This site on the endolysin glycoside hydrolase confronts an antibody with a mixed surface. Lysines and arginines carry positive charge, while hydrophobic side chains and glycine-rich loops lie among them. A binder has to accommodate the charge and fit the uncharged parts at the same time.

Target sequence: MIDIKKYLSALNIDSSWESILKKYLLAYNITKEKDIKMFLAQTSHESLSYKRLEESFKYRPEVLIKVFPKYFKTLEDAKDILSRGDEALANRVYGGRLGNNFDEGYKYRGRGIIQLTGKSNYIYYGKLLNIDLVNNPDWLLERNVAVNVACCYWINRGLLGIDDIRKATKKINGGYNGLEDRIKRYKKIENL

Starting antibody Fv: VH: QVHLVQSGAEVKEPGSSVTVSCKASGGDFDTMAISWVRQAPGQGLEWMGGIDRLINMVTSAQRFQGRVTFTADESTTTVYMDLSSLRSDDTAVYYCARVDYEPLPPSIGIDPDGLDSWGQGTLVTVSS VL: EIVMTQSPATLSLSSGERATLSCRASRSVGRELAWYQQKPGQAPRLLIYDLPFLATGFSARFAGSGSGTEFTLTISSLQSEDSAIYYCQQYMDLSAWTFGQGTKVEIK

Modelled complex:
């Protein structure tokens, strides 16, 4: 397997992640240079260079409207939900969908380096890995679990062999959210 | 703007197999999800499963498991439904339909929004 | 699997009346419920999705409401072109999508 140290450095990922990444990338046969670069660029976007493993609900009201325009139409609505706290906001946008009950949106918020979200995903990947994620969602904050789940997600979603950043982004999140940042991160390692 | 055009009607013998094609135009086939729904004469809609190139999943409804196969040909942007061991109660109009997805920023939660584009339907008649 | 039950089977109303169609799920489907309109000889058309959102091309006379296990489609002033069969469908369970048996709406 190729040396990933230079990619981690360029993406500002702490070197303490190297041994964990090499272990699981090898275990899942994510070993071609293009696949490793795409994986690192995309997961670094999702986790802010592996620094944020848990989704934040701290938004300015005007940013909240831009991120969730379907659910927040006015500044007043955005300020109101933000004043009610993180759980209320998460349940408004994730409750009753992704397999969540109406009060489970916060419980199954994004976690790990791939930001796995939704009760159905926690059940599905928990079963695939024989890890009881649905009852222990915070286990995704542990680095080995985070990398294991991210690699499993990568294989399961058919991301191997995709060298087009737009296509990979759509397969990851269903759209092009964060595309500019994902391209920027990929370009930092593309020619190394 | 996605358009789905299906193959023509078929008459089949019991115990045989049928392949219904669904050619997609418009949209990005590489990330397209196609579901199959059938409707027996005078009856309601019945989901059969489908092939989802966005989430990389092939699903068959339990009642068709072992008899139905879904495939895709990227070079012709065509999805196929193969149903084997046909019986008279498989006589129906077979529809392909696109699954619409809504991205849920900032996460990887992907939520379907129903079947937003439908093919014209293919009548399959199973006779003795 | 999640069983979807619609009522009534047939709804006969005069033009201009309010139509109310019911759909019940055997387990909670949250907001992941769609309504389809199907006219004779045609494929179904998506009408309502991710409650209460109305699909493009339909009049605001159509409104979807409800959550969890109980859902309603309302047509506020029935027009002749609304004569069709209406189906509800849950998509909460990605491995087993299910439809209700349909409600036929007719103008009398």
């Amino acid at each position: 397997m190729i040396d990933i140290k230079k990619y981690l450095s360029a993406l500002n990922i702490d070197s303490s992640w190297e041994s964990i990444l090499k272990k699981y990338l090898l275990a899942y046969n994510i070993t071609k240079e293009k696949d490793i670069k795409m994986f690192l660029a995309q997961t670094s976007h999702e986790s802010l260079s592996y620094k944020r493993l848990e989704e934040s609900f701290k938004y300015r009201p005007e940013v909240l409207i831009k991120v969730f325009p379907k659910y927040f139409k006015t500044l007043e609505d955005a300020k109101d939900i933000l004043s009610r706290g993180d759980e209320a906001l998460a349940n408004r946008v994730y409750g009753g969908r992704l397999g969540n009950n109406f009060d489970e949106g916060y419980k199954y918020r994004g976690r790990g380096i791939i930001q796995l979200t939704g009760k159905s995903n926690y059940i599905y990947y928990g079963k695939l890995l024989n890890i009881d994620l649905v009852n222990n969602p915070d286990w995704l904050l542990e680095r080995n679990v985070a990398v294991n789940v991210a690699c499993c997600y990568w294989i399961n979603r058919g991301l191997l062999g995709i060298d087009d950043i737009r296509k990979a982004t759509k397969k990851i999140n269903g759209g092009y959210n964060g595309l500019e940042d994902r391209i920027k991160r990929y370009k930092k390692i593309e020619n190394l | 703007q996605v358009h789905l055009v299906q193959s023509g009607a078929e008459v089949k013998e019991p115990g045989s197999s049928v392949t219904v094609s669904c050619k997609a135009s418009g949209g990005d086939f590489d990330t397209m999800a196609i579901s199959w729904v059938r409707q027996a004469p005078g009856q309601g809609l019945e989901w059969m499963g489908g092939i989802d190139r966005l989430i990389n999943m092939v699903t068959s409804a339990q009642r068709f498991q072992g008899r139905v196969t879904f495939t895709a040909d990227e070079s012709t942007t065509t999805v196929y439904m193969d149903l084997s061991s046909l019986r008279s109660d498989d006589t129906a109009v077979y529809y392909c339909a696109r699954v619409d997805y809504e991205p849920l920023p900032p996460s990887i939660g992907i939520d379907p929004d129903g079947l937003d584009s439908w093919g014209q339907g293919t009548l399959v008649t199973v006779s003795s | 699997e999640i069983v979807m039950t619609q009522s009534p089977a047939t709804l006969s109303l005069s033009s201009g009346e309010r139509a109310t169609l019911s759909c019940r799920a055997s387990r909670s489907v949250g907001r992941e419920l769609a309504w389809y309109q199907q006219k004779p000889g045609q494929a179904p058309r998506l009408l309502i999705y991710d409650l209460p959102f109305l699909a493009t091309g339909f009049s605001a006379r159509f409104a979807g409401s409800g959550s969890g296990t109980e859902f309603t489609l309302t047509i506020s002033s029935l027009q002749s072109e609304d004569s069709a069969i209406y189906y509800c469908q849950q998509y909460m369970d990605l491995s087993a999508w299910t439809f209700g048996q349909g409600t036929k709406v007719e103008i009398k």

Binder residues are marked HC (heavy chain) or LC (light chain), and unmarked residues belong to the target. Numbering is sequential along each chain and follows no antibody scheme. All structures and binding effects here are computed, not measured, and may be mistaken. Each candidate is compared with the reference, the best design so far, which at first is the starting Fv.

## Candidate 1: HC Pro103Lys

HC Pro103, in CDR-H3, rests against the target's Gly174 and Gly175. With lysine there, computed binding goes down. The lysine reaches the same glycines, but other loop contacts disappear, including the hydrogen bond from HC Ser107 to Thr117. Proline's rigid ring probably helps shape the loop.

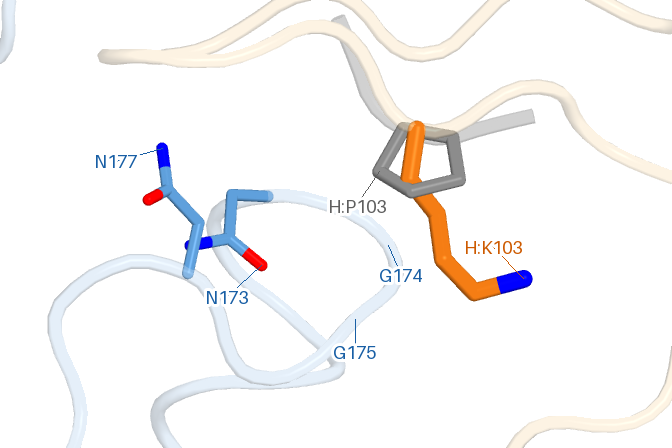
HC Pro103Lys near Asn173, Gly174, Gly175 and Asn177, with the old side chain gray, the new one orange and target residues blue. Each close-up shows one of several predicted models, with close polar atoms joined by dashes; the description keeps to bonds found in a majority of the models.

## Candidate 2: LC Phe53Ala

LC Phe53, in CDR-L2, lies against Lys70. Trimming it to alanine leaves predicted binding about the same, and the reference stays. Alanine makes no lasting contact, and the HC Ser107 bond to Thr117 is lost, so the ring seems to contribute little despite touching the target.

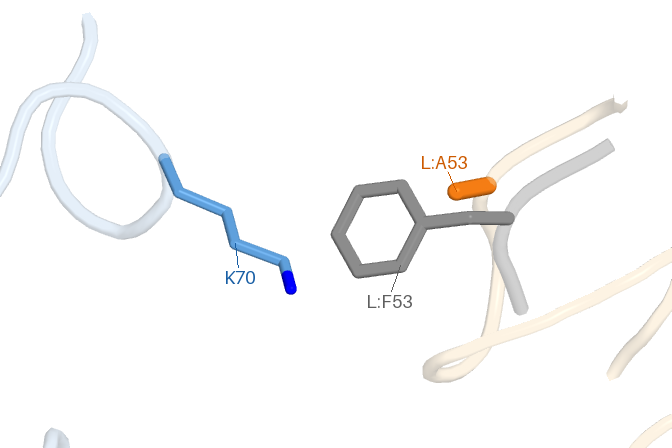
LC Phe53Ala beside Lys70.

## Candidate 3: HC Asn56Lys

HC Asn56, in CDR-H2, hydrogen-bonds to the backbone of Asn156 and leans on Arg157. The lysine variant is expected to be a much weaker binder. Its complex cannot be modelled reliably, so its contacts are unknown. Plausibly it gives up a well-placed hydrogen bond while bringing positive charge close to an arginine.

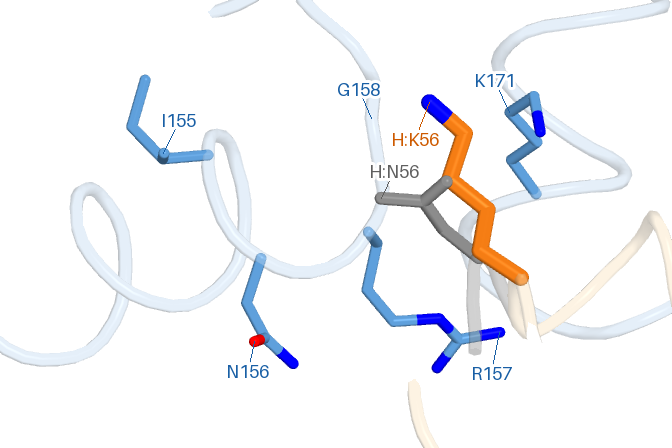
HC Asn56Lys near Asn156, Arg157 and Lys171.

## Candidate 4: HC Pro103Tyr

Tyrosine now replaces the proline that lies on Gly174 and Gly175. The result is a large predicted loss, with no trustworthy binding geometry. Since a flexible charged residue and an aromatic one both do worse here, the position probably depends on proline's compactness or backbone restraint.

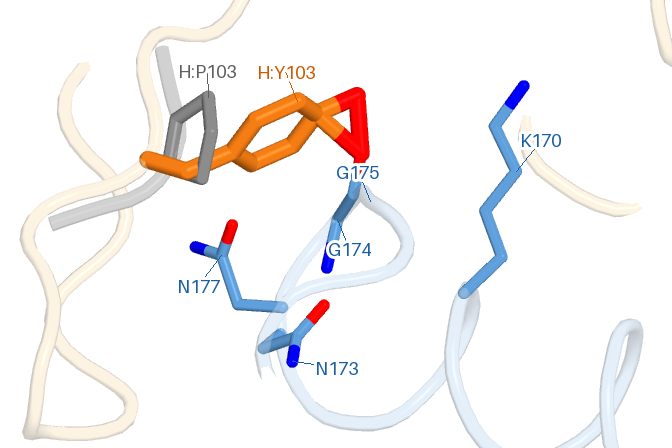
HC Pro103Tyr near Lys170, Asn173, Gly174, Gly175 and Asn177.

## Candidate 5: HC Gly109Ala

HC Gly109, in CDR-H3, only grazes Leu98 and Thr117. Computed binding goes up with alanine, and this candidate becomes the reference. The added methyl group packs against both residues. It likely fills a small gap, and it may also make the loop less flexible.

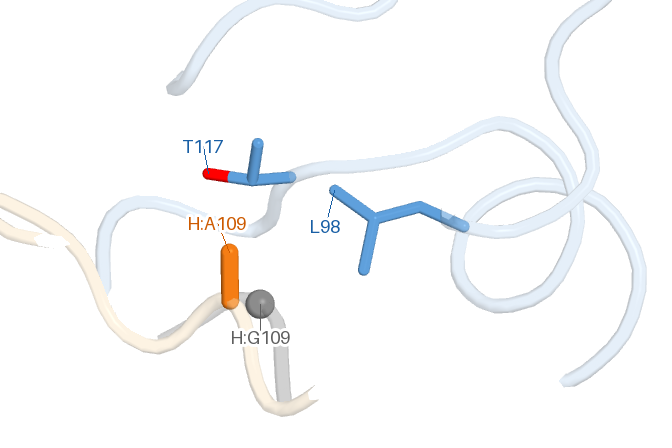
HC Gly109Ala beside Leu98 and Thr117.

## Candidate 6: HC Ile55Leu

HC Ile55, in CDR-H2, sits against Arg157. Changing it to leucine brings a predicted gain, which is carried forward.

The leucine itself merely brushes Asn156 and Arg157. However, HC Leu54 gains a backbone hydrogen bond to Arg157 and shifts from Lys170 to Lys171, while HC Asp28 forms a salt bridge with Lys170. CDR-H3 loses contacts with Thr117 and Ile172. Moving the side chain's branch away from the backbone may let CDR-H2 settle differently, so the benefit appears indirect.

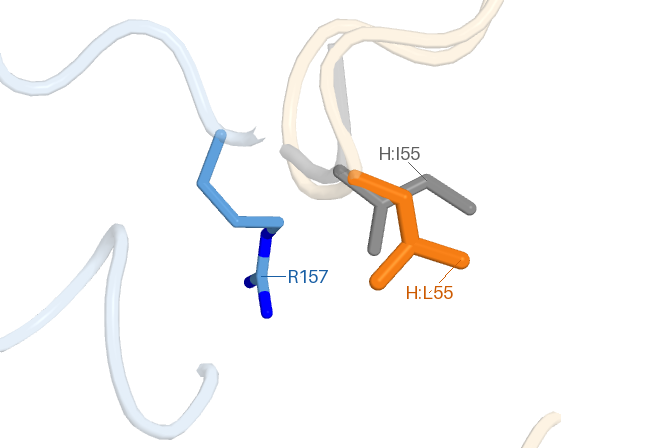
HC Ile55Leu beside Arg157.

## Candidate 7: LC Gly30Asn

LC Gly30, in CDR-L1, makes only faint contact with Gly96 and Phe102. Asparagine lowers computed binding. It packs on both residues and hydrogen-bonds to the backbone of Asn100, but LC Arg31 loses its backbone bond with Gly96, and LC Met92 leaves Gly99. The new side chain may be displacing its neighbours.

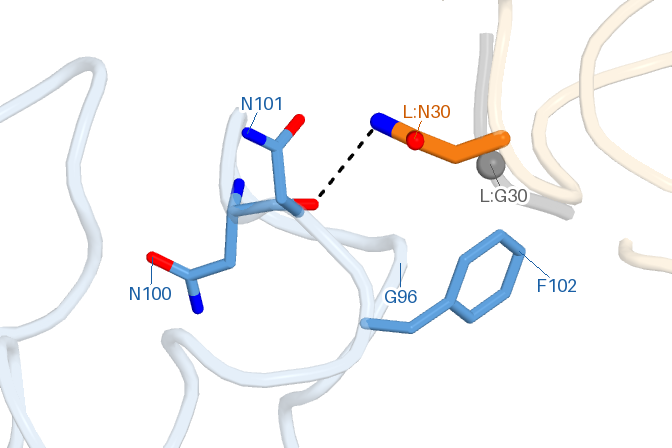
LC Gly30Asn near Gly96, Asn100, Asn101 and Phe102.

## Candidate 8: HC Asp111Ser

HC Asp111, in CDR-H3, touches Arg97 and Leu98 and forms a salt bridge with the arginine. Serine makes no clear difference to predicted binding and is not kept. It hydrogen-bonds to Arg97, which suggests that a neutral polar partner serves about as well as a charged one here.

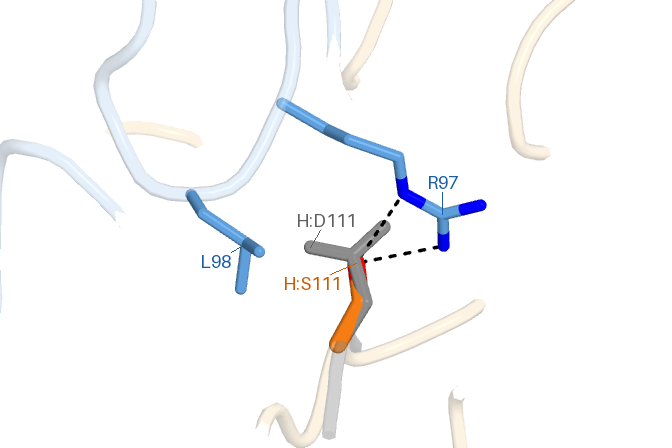
HC Asp111Ser beside Arg97 and Leu98.

## Candidate 9: LC Asp50Glu

LC Asp50, in CDR-L2, forms salt bridges with Lys70 and Arg97. With the longer glutamate, computed binding holds level, so aspartate remains. Glutamate keeps the bridge to Arg97 and packs against it, but lets go of Lys70. The changes may roughly cancel.

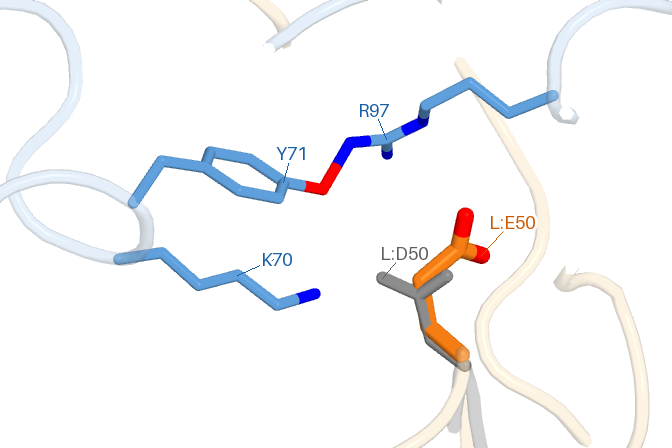
LC Asp50Glu near Lys70, Tyr71 and Arg97.

## Candidate 10: LC Arg31Tyr

LC Arg31, in CDR-L1, hydrogen-bonds to the backbone of Gly95, pairs backbone to backbone with Gly96 and touches Phe102. It also lies near the like-charged Arg97. The tyrosine variant is expected to be a stronger binder and takes over as the reference.

Tyrosine retains the Gly96 bond and packs on Gly96, Arg97 and Phe102. Relief of charge repulsion, together with the fit of a flat ring, probably outweighs the lost bond to Gly95.

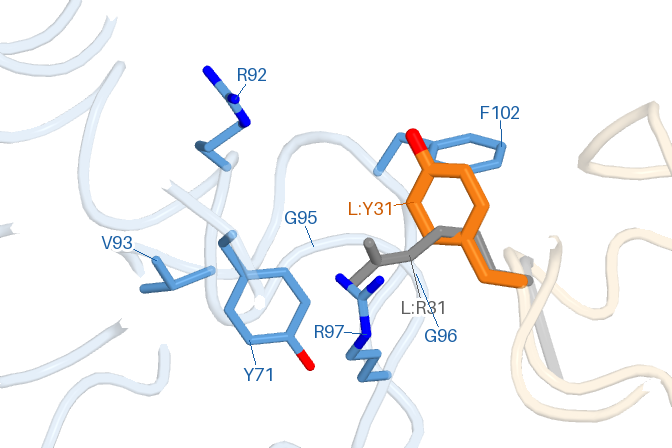
LC Arg31Tyr near Gly95, Gly96, Arg97 and Phe102.

## Candidate 11: LC Gly30Asn

Asparagine again replaces the glycine that skims Gly96 and Phe102, now with LC Tyr31 next door. Computed binding falls sharply. The asparagine makes the same contacts as before, while LC Glu32 loses its packing on Arg97 and LC Met92 again leaves Gly99. Once more, local contacts seem to come at the expense of the surrounding fit.

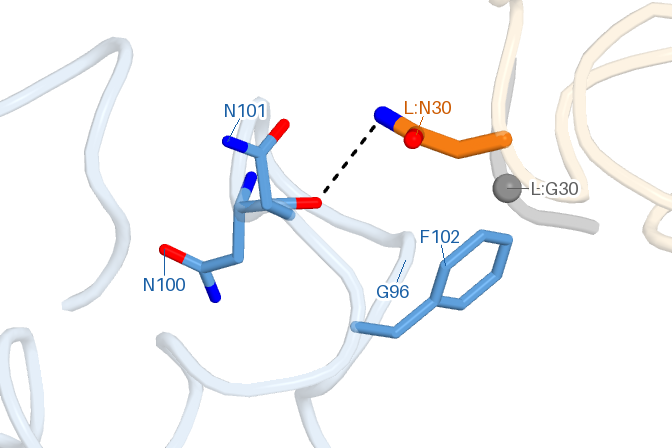
LC Gly30Asn beside Gly96, Asn100 and Phe102.

## Candidate 12: HC Arg53Leu

HC Arg53, in CDR-H2, hydrogen-bonds to Lys171 through its backbone. Leucine gives a predicted loss. That bond survives and CDR-H3 gains some packing, although HC Leu54 slips off Lys171. The contacts do not clearly explain the result, but it shows that removing positive charge does not always help against this target.

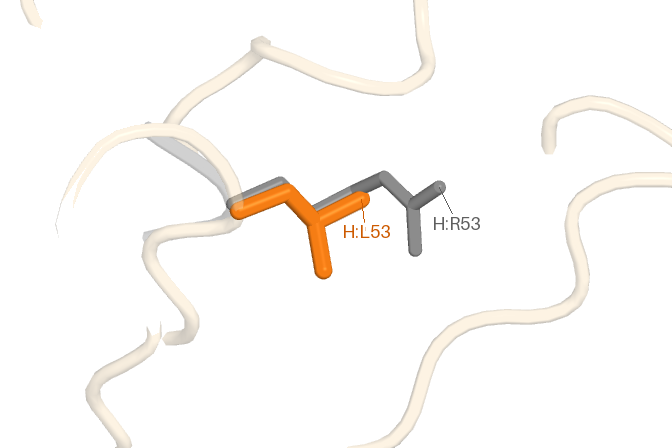
HC Arg53Leu, with no target residue close enough to be drawn.

## Candidate 13: HC Thr31Tyr/HC Pro105Tyr/LC Met92Ile

HC Thr31 touches Lys170 and Lys171, HC Pro105 lies on Val67 and Phe68, and LC Met92 meets Gly96 and Gly99. Together, the substitutions leave computed binding essentially unchanged, and none is retained.

HC Tyr31 adds a hydrogen bond to the backbone of Lys167, HC Tyr105 trades Phe68 for Asn177, and LC Ile92 keeps only Gly99. HC Asp30 loses its salt bridge with Lys167. Gains and losses may offset one another, and the individual effects cannot be separated.

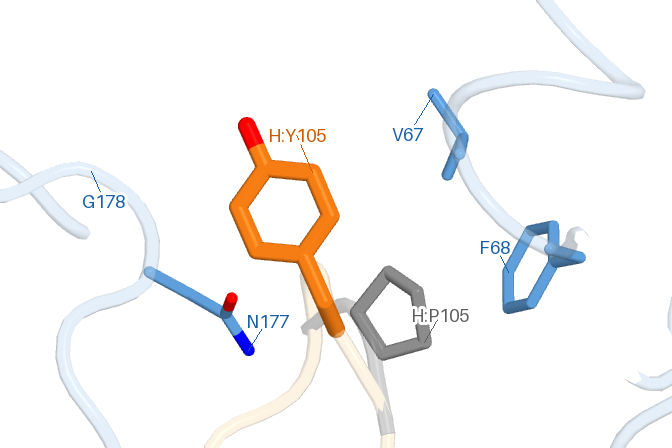
HC Pro105Tyr near Val67, Phe68, Asn177 and Gly178.

## Candidate 14: LC Gly30Ser

The small serine replaces the glycine that lightly touches Gly96 and Phe102. A large predicted loss follows. Serine packs on both residues and no contact is lost, so the contacts offer no explanation. Taken with the asparagine results, this suggests that the loop needs a backbone conformation or a close approach that glycine best allows.

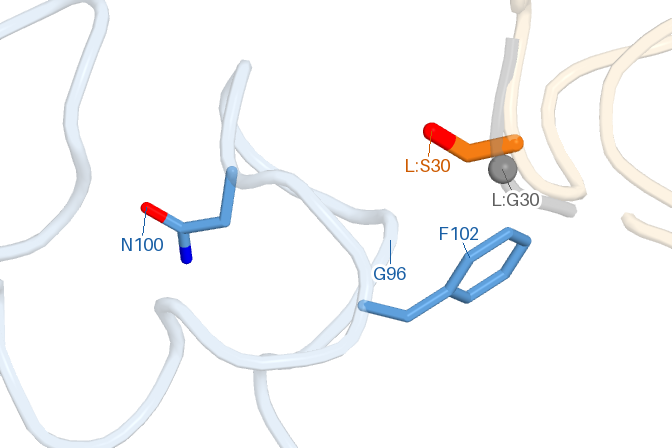
LC Gly30Ser near Gly96, Asn100 and Phe102.

## Candidate 15: HC Thr31Val

HC Thr31, in CDR-H1, rests on Lys170 and Lys171. Predicted binding hardly moves with valine, and the reference stands. The similarly shaped valine touches the same lysines, so threonine's hydroxyl appears dispensable.

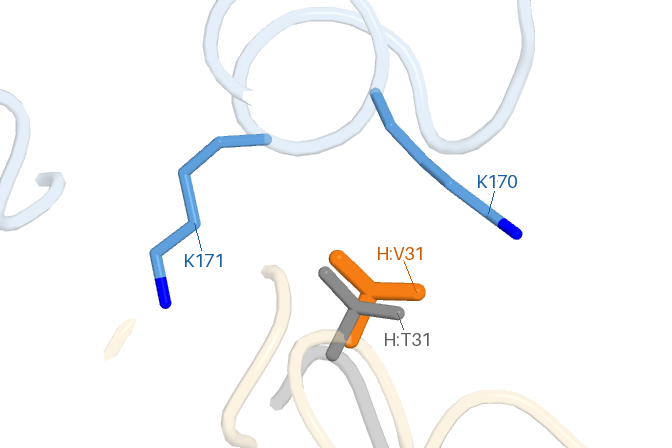
HC Thr31Val beside Lys170 and Lys171.

## Candidate 16: HC Asp30Trp/HC Thr31Val/LC Leu51Ile

In CDR-H1, HC Asp30 forms a salt bridge with Lys167, and HC Thr31 contacts Lys170 and Lys171. LC Leu51, in CDR-L2, has no persistent target contact. Computed binding goes up, and all three substitutions enter the reference.

HC Trp30 gives up the salt bridge but spreads across Lys167, Lys170 and Lys171. HC Val31 touches Lys170, and LC Ile51 stays clear of the target. Lysines have long hydrocarbon stems that can support an indole ring, and valine alone was neutral, so tryptophan is a plausible contributor. It was never tested alone, however, and the gain belongs to the combination.

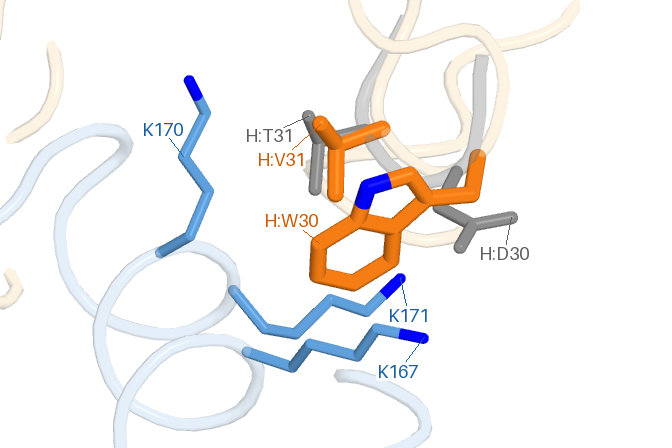
HC Asp30Trp/HC Thr31Val near Lys167, Lys170 and Lys171.

## What the predictions favor

The best design overall is candidate 16, which carries HC Asp30Trp/Thr31Val/Ile55Leu/Gly109Ala and LC Arg31Tyr/Leu51Ile. It is expected to be a much stronger binder than the starting Fv, and its interface is modelled with confidence.

Final Fv: VH: QVHLVQSGAEVKEPGSSVTVSCKASGGDFWVMAISWVRQAPGQGLEWMGGIDRLLNMVTSAQRFQGRVTFTADESTTTVYMDLSSLRSDDTAVYYCARVDYEPLPPSIAIDPDGLDSWGQGTLVTVSS VL: EIVMTQSPATLSLSSGERATLSCRASRSVGYELAWYQQKPGQAPRLLIYDIPFLATGFSARFAGSGSGTEFTLTISSLQSEDSAIYYCQQYMDLSAWTFGQGTKVEIK

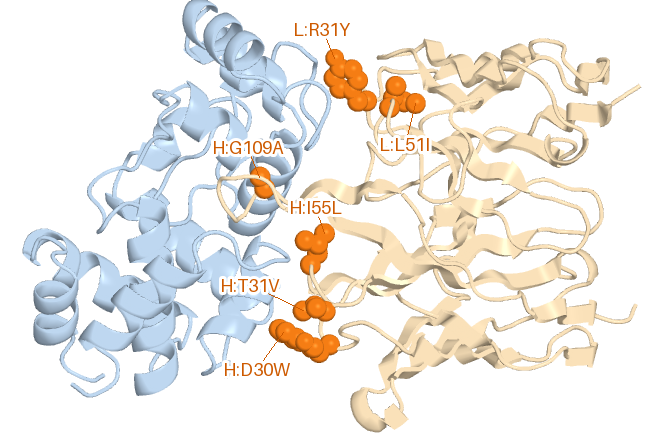
The final complex, with the target pale blue, the binder pale orange and side chains that differ from the start shown as orange spheres.

CDR-H3 carries much of the modelled interface. HC Ile108 packs on Ile114, Leu116 and Tyr153, and HC Ser107 hydrogen-bonds to Glu46 and Arg182, though neither position was varied. The predictions favor proline at HC 103 and the small methyl group of alanine at HC 109. In CDR-H2, they favor leucine at HC 55, asparagine at HC 56 for its bond to the target's backbone, and arginine over leucine at HC 53.

Around the positive residues, they favor a mixture of aromatic packing and acidic partners. Tyrosine suits LC 31, beside Gly96 and Phe102, and tryptophan at HC 30 lies across the lysines as part of a favorable combination. HC Asp28 pairs with Lys170, while HC Glu102, HC Asp113 and LC Asp50 pair with Lys70, the last also with Arg97. HC 31, HC 111, LC 50 and LC 53 tolerate the single substitutions tried.

The changes to avoid are lysine at HC 56, lysine or tyrosine at HC 103, and replacing LC Gly30, where even serine brings a large predicted loss despite making more contact.